# Nanobody substitutions against Ferrimonas acyl-CoA-binding protein

The target is acyl-CoA-binding protein from Ferrimonas: MDQFEVVMERLQQQFERAVMQMRQLPYQVDSATKLRLYGLHQQARFGNNSRTVPAPWQTIEFSKYGAWQDVKGLSAEQAMRHYIELAEAIGRSQVCH

The starting nanobody binder, numbered sequentially like the target, is: QVQLVETGGGLVQAGGSLRLSCAASGNTFSIDIMGWYRQAPGKQRELVAAITRGGRAVYADSVQGRFTISRDNAKNAVYLQMNSLTPEDTAVYFCNALKILDIATQRVYQYWGQGTQVTVSS

Modelled complex:
């Protein structure tokens, strides 16, 4: 396994751990942050958003659509790194008193 | 509590342009979606345009290509540039804001402005 493959495998594992940690997000984390995590997660796993735009009165679905569109063009590596960084920032803020 | 105030309505000749503005005040943190709806006499209120915090916009088919929605998050403001107006665009235009409280339980607060009259004469 070359050095690039080792780095990517470690990044993938780090990303999957961050995703599991974020499944238990505290209730008080604001919607903008949750939507940012959602968009990065979708970009990392599925690439660019190819879904049709939901109606705007479907507030949550339209916002999810927008959050994924906001990260269009990021590579899987870039999306994973951004996700991990955001997840770590959330974890640090949850331990501050 | 969010208050929305529309400005920029008025009378214009067919083919003309208007720009609507809507400023939000109060607890404006985390407004997720802003938009414009309109209601002509005897008709149901209908979507004109809506825009996400990141700038992703959608339009009603009847205004696509003629109207442009934009948003200034620093000012908590939304705008509607209306070009190539026709008498069928005559309506009261309402500013709308949506704030997501909880994605899991789908709790959303909705806020409306008082509306501004747009009248397009032939």
């Amino acid at each position: 396994m070359d050095q690039f493959e080792v780095v990517m495998e470690r990044l993938q594992q780090q990303f999957e751990r961050a995703v599991m940690q974020m499944r238990q997000l505290p209730y008080q984390v604001d919607s903008a942050t949750k939507l940012r995590l959602y968009g990065l997660h979708q970009q990392a796993r599925f690439g660019n958003n190819s879904r049709t735009v939901p109606a705007p009165w479907q507030t949550i679905e339209f916002s999810k659509y927008g959050a994924w569109q906001d990260v269009k063009g990021l590579s899987a590596e870039q999306a994973m790194r951004h996700y991990i960084e955001l997840a770590e920032a959330i974890g640090r803020s949850q331990v501050c008193h | 509590q969010v208050q929305l105030v529309e400005t920029g309505g008025g009378l214009v000749q067919a083919g003309g342009s208007l720009r609507l503005s809507c400023a939000a005040s109060g607890n404006t943190f985390s407004i997720d979606i802003m938009g414009w709806y309109r209601q002509a006499p005897g008709k149901q209120r209908e979507l004109v345009a809506a825009i996400t915090r990141g700038g992703r916009a959608v339009y009603a088919d009847s205004v696509q290509g003629r109207f442009t929605i934009s948003r200034d998050n620093a000012k908590n403001a939304v705008y509607l540039q209306m070009n190539s107006l026709t008498p069928e665009d005559t309506a009261v235009y309402f500013c709308n804001a949506l704030k997501i409280l909880d994605i899991a339980t789908q709790r959303v607060y909705q806020y409306w402005g008082q509306g501004t009259q747009v009248t397009v004469s032939s």

All structures are predicted, and the binding outcomes are computed from them rather than measured.

## D32V + I103L

Binder D32 (CDR1) hydrogen-bonds to target S31, and binder I103 (CDR3) packs against target K34 and L35. With both replaced, predicted affinity falls sharply, and no reliable complex emerges. Valine cannot make the side-chain hydrogen bond, although leucine may also contribute.

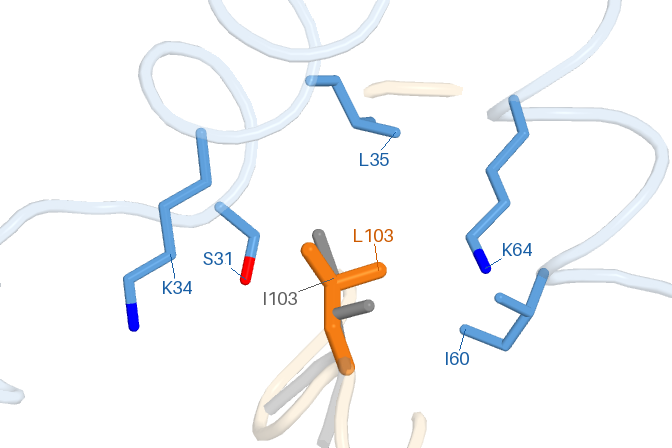
I103L near target K34 and L35, with the old side chain gray, the new one orange and target residues blue. Here and below, any dashes link polar atoms that lie close in one sampled model; only those that persist from model to model count as bonds in the text.

## S30R + I33P

In CDR1, S30 grazes target D30 and S31, while I33 rests on target T59 and F62. This pair is predicted to hurt binding severely, leaving the binder's placement uncertain. Proline may distort the loop, or arginine may crowd it.

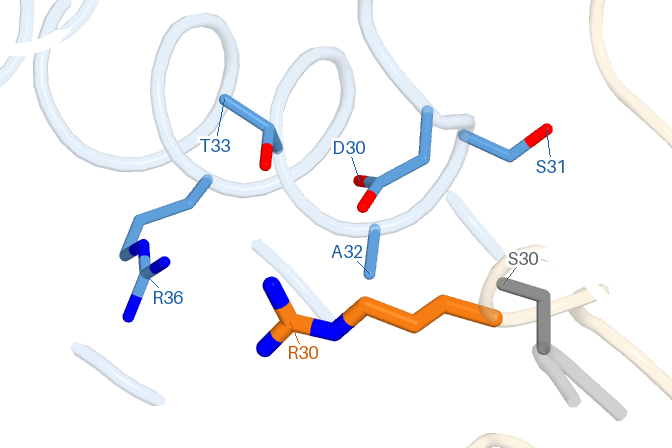
S30R near target D30, S31 and A32.

## D32S + I103L

This trial again replaces D32, the partner of target S31, and I103, which lies against target K34 and L35. The computed effect is strongly unfavorable, with no dependable docking. Keeping position 32 polar is not enough alongside leucine, but neither substitution is isolated.

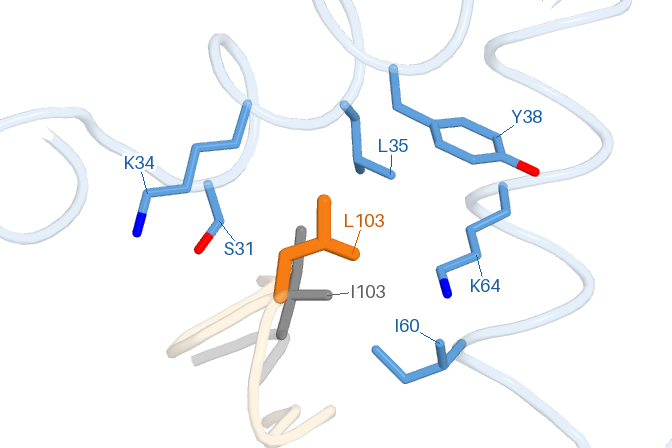
I103L near target K34, L35 and Y38.

## T52R + R107G

T52 (CDR2) contacts target F62, and R107 (CDR3) hydrogen-bonds to target Y27. Modelled affinity drops steeply, and the complex is unresolved. Arginine may be too bulky beside F62, while glycine removes a hydrogen-bonding side chain and could loosen CDR3.

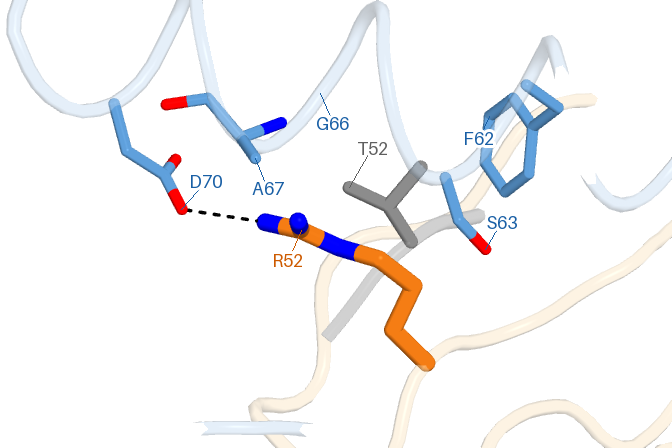
T52R near target F62, S63 and G66.

## I33L + I100L

I33 touches target T59 and F62, while I100 (CDR3) sits against target S31, T59 and I60. The two leucines are expected to harm binding greatly and yield no trustworthy pose. Hydrophobicity is preserved, so side-chain shape probably matters at one or both sites.

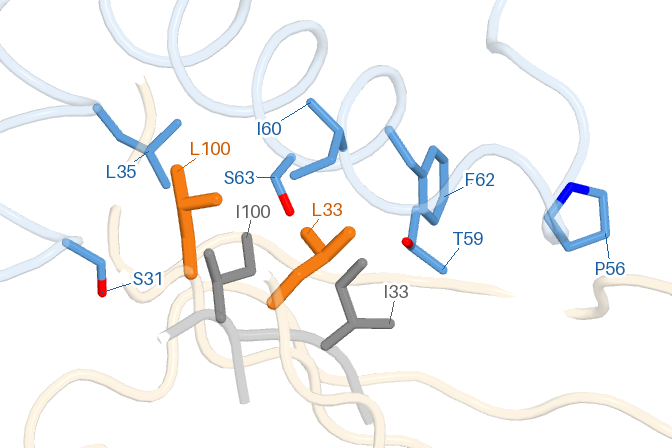
I100L and I33L near target T59, I60 and F62.

## S30T + I51L

Both original residues are peripheral: S30 brushes target D30 and S31, and I51 (CDR2) brushes target F62. The predicted effect is highly unfavorable, with no well-defined complex. Such light contacts do not explain so large a loss.

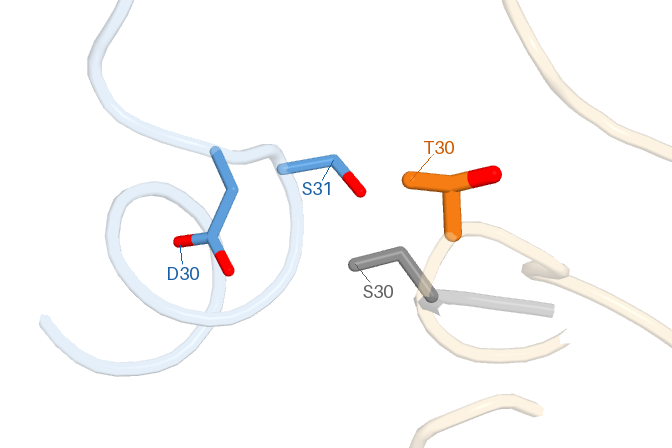
S30T near target D30 and S31, with the variant laid onto the earlier design's pose.

## V58W + I100T

V58 (CDR2) packs against target V53, P56 and F62, and I100 against target S31, T59 and I60. Computed affinity falls far below that of the parent sequence, and the binding mode is uncertain. Tryptophan may overfill its site, while threonine offers less nonpolar surface.

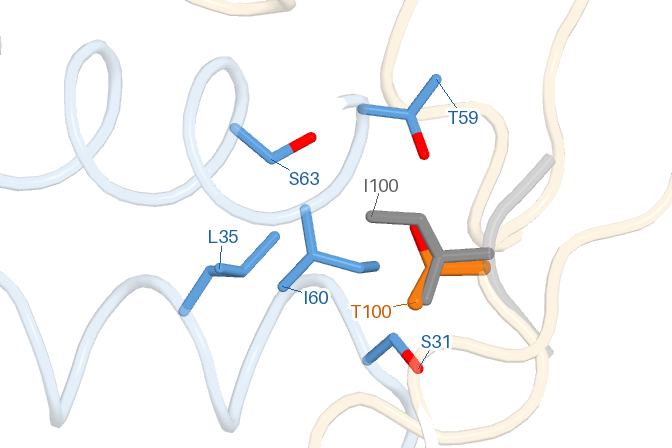
I100T near target S31, T59 and I60.

## I33Q + R56N

I33 lies on target T59 and F62, and R56 (CDR2) on target G66 and Q69. The pair is predicted to help binding and becomes the parent sequence.

Q33 keeps the F62 contact and hydrogen-bonds to target S63 and the T59 backbone, while N56 retains both of arginine's contacts. Binder F29, A50 and I100 lose their packing on target D30, P56 and T59, respectively. The new hydrogen bonds may outweigh these losses, or the shorter asparagine may fit the helix better.

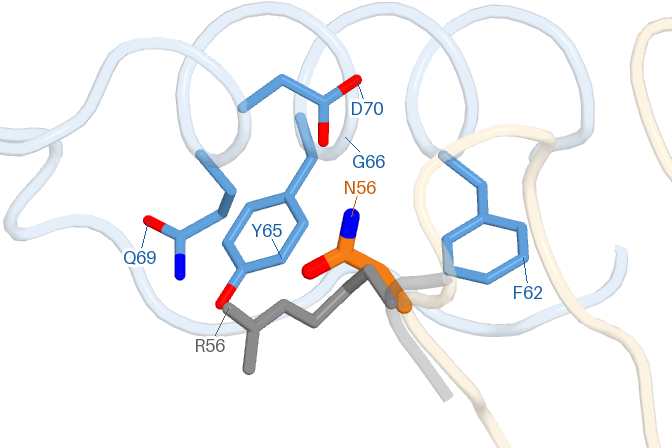
R56N near target G66, Q69 and D70.

## D32S + I100L

In the new parent sequence, D32 bonds to target S31, and I100 contacts target S31 and I60. The modelled effect on binding is unfavorable.

Binder S32 bonds to target S63 instead. L100 keeps its packing, reaches target L35 and makes a backbone hydrogen bond to S31. Binder F29 and A50 gain contacts, but N56 leaves target G66. The added contacts apparently fail to offset the rearrangement.

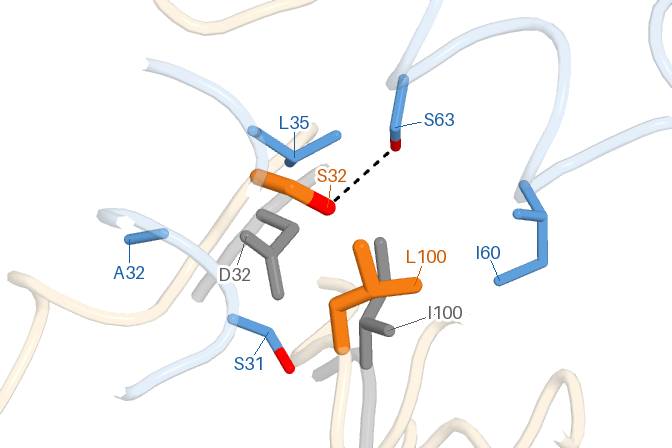
I100L and D32S near target S31, L35, I60 and S63.

## D32H

This trial changes only the aspartate that bonds to target S31. Predicted affinity falls. Histidine merely skims target S31, A32, L35 and S63, although binder I103 gains a contact with S31. Loss of the hydrogen bond or the negative charge is the likely cost.

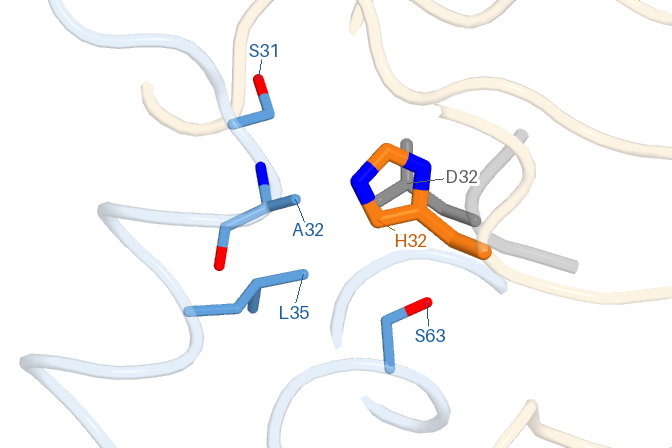
D32H near target S31, A32, L35 and S63.

## D32A

Alanine removes the carboxylate with which D32 engages target S31. It is expected to weaken binding. The methyl group only grazes target S63, and neighboring binder Q33 loses its bond to the target T59 backbone. Since both smaller and larger replacements fare worse, aspartate's chemistry probably matters more than its size.

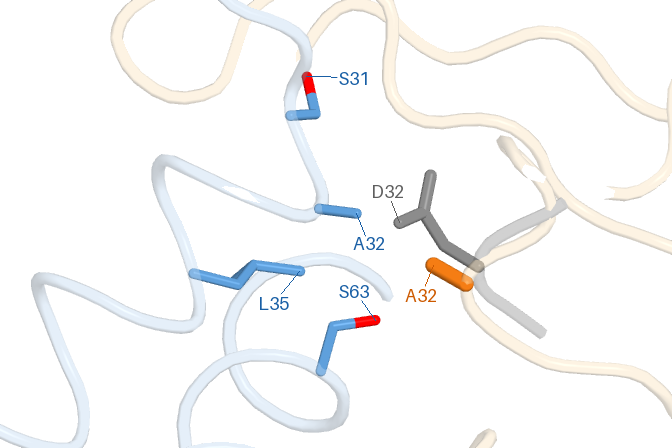
D32A near target S31 and S63.

## Q33I + I103M

Q33 bonds to target S63 and the T59 backbone and touches F62, while I103 contacts target K34 and L35. The computed effect is favorable, and the variant becomes the parent sequence.

The restored I33 packs on T59 and F62, and M103 adds target K64 to its contacts. Binder L47, A50 and I100 regain packing on target W57, P56 and T59, respectively. Flexible methionine may suit the nonpolar stems of the lysines, though credit cannot be divided between the substitutions. Glutamine's hydrogen bonds appear dispensable in this combination.

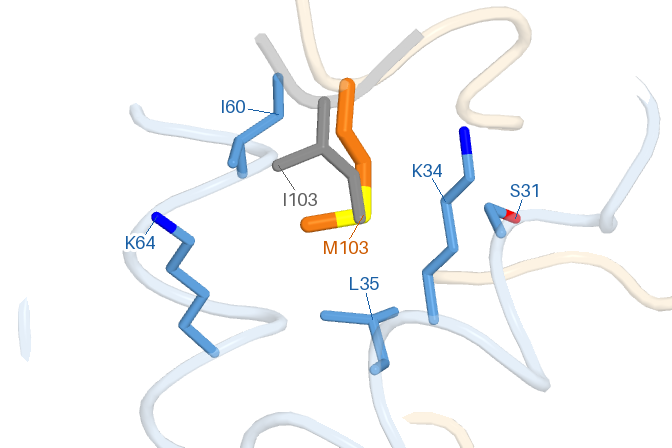
I103M near target K34, L35 and K64.

## R53I

R53 (CDR2) rests against target A32. With isoleucine in its place, modelled affinity holds about steady, and the parent sequence is kept. I53 makes no lasting contact with the target, suggesting that the arginine contact contributes little.

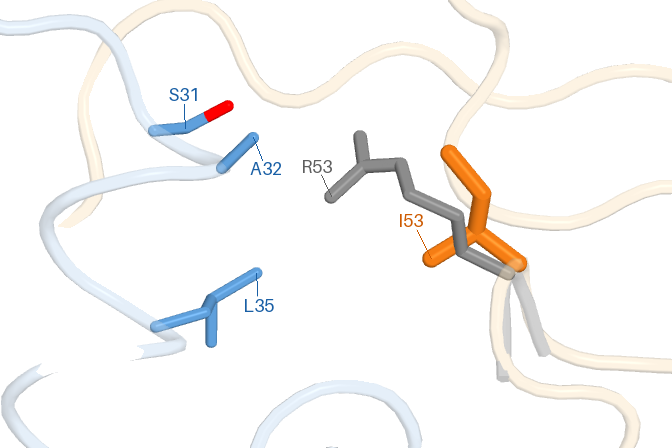
R53I near target S31, A32 and L35.

## D32L + N56R

D32 bonds to target S31. N56 packs on target G66 and Q69 and, in this parent sequence, hydrogen-bonds to target D70 and the G66 backbone. Replacing both is predicted to hurt binding badly, and no credible pose remains. Two polar anchors change at once. The starting design accommodates R56, which casts suspicion on D32L without isolating it.

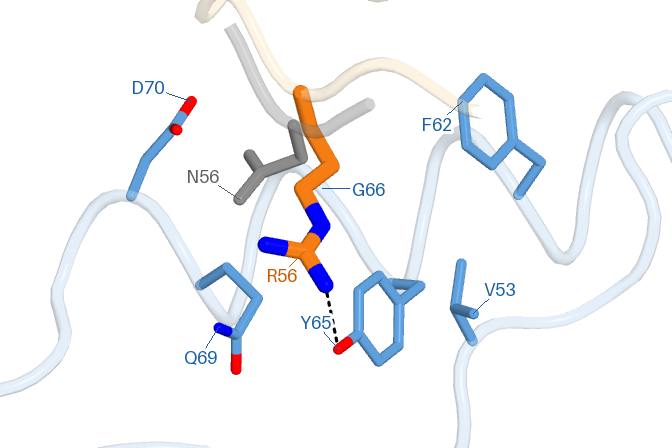
N56R near target G66, Q69 and D70.

## L98R

L98 (CDR3) packs against target T59. The predicted effect of arginine is favorable, and it enters the parent sequence.

R98 packs on target W57 and T59 and hydrogen-bonds to both T59 and the W57 backbone. Binder I33 shifts its contact from T59 to target S63. Arginine probably suits this loop-to-helix junction because its stem preserves packing while its tip reaches polar groups that leucine cannot satisfy.

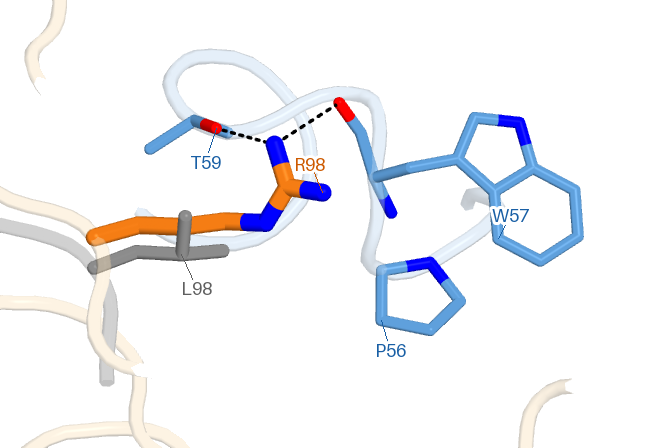
L98R near target P56, W57 and T59.

## G54N

G54 (CDR2) lies at the edge of contact with target D70. With asparagine here, computed affinity falls, so the parent sequence stands.

N54 packs on D70, but binder N56 loses its bond to that residue, and binder T52 leaves target G66. Binder I33 moves from target S63 back to T59. The added side chain seems to disturb more useful contacts than it supplies.

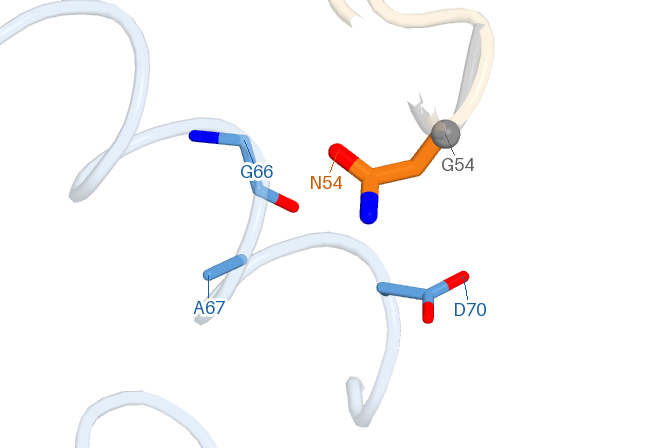
G54N near target G66, A67 and D70.

## Final design

The best design overall carries R56N + L98R + I103M, with position 33 returned to isoleucine. Its interface is modelled with confidence, and its predicted binding is far better than that of the starting design.

Its sequence is: QVQLVETGGGLVQAGGSLRLSCAASGNTFSIDIMGWYRQAPGKQRELVAAITRGGNAVYADSVQGRFTISRDNAKNAVYLQMNSLTPEDTAVYFCNARKILDMATQRVYQYWGQGTQVTVSS

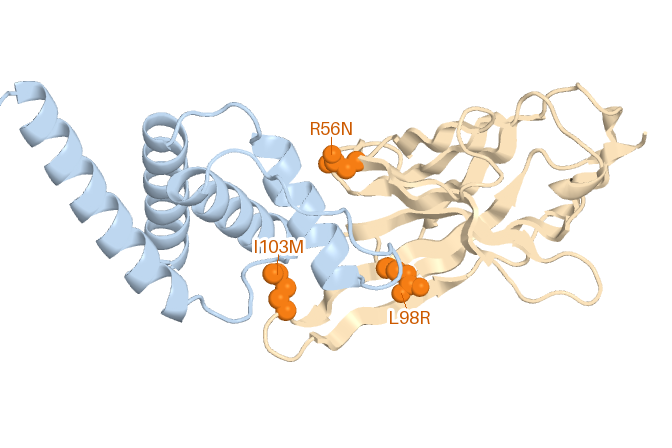
The final complex, with the target pale blue, the binder pale orange and side chains that differ from the start as orange spheres.

## What the predictions favor

The predictions favor nonpolar packing supported by well-placed hydrogen bonds. Binder I33, V58, I100 and V108 together cover target P56, T59, I60 and F62, while framework L47 meets target P56 and W57. Flexible M103 extends the packing to target K34, L35 and K64.

Among the polar anchors, single substitutions support aspartate at binder position 32, facing target S31, and arginine at 98, bonding to target W57 and T59. A compact amide at 56 fits target G66 and D70, although N56, like M103, is tested only in pairs. Position 53 tolerates the loss of its contact.

The clearest changes to avoid are replacing binder D32 and enlarging G54 to asparagine. Proline at 33, bulky residues at 52 or 58, and isoleucine-to-leucine swaps also warrant caution, though their predicted losses all come from paired substitutions.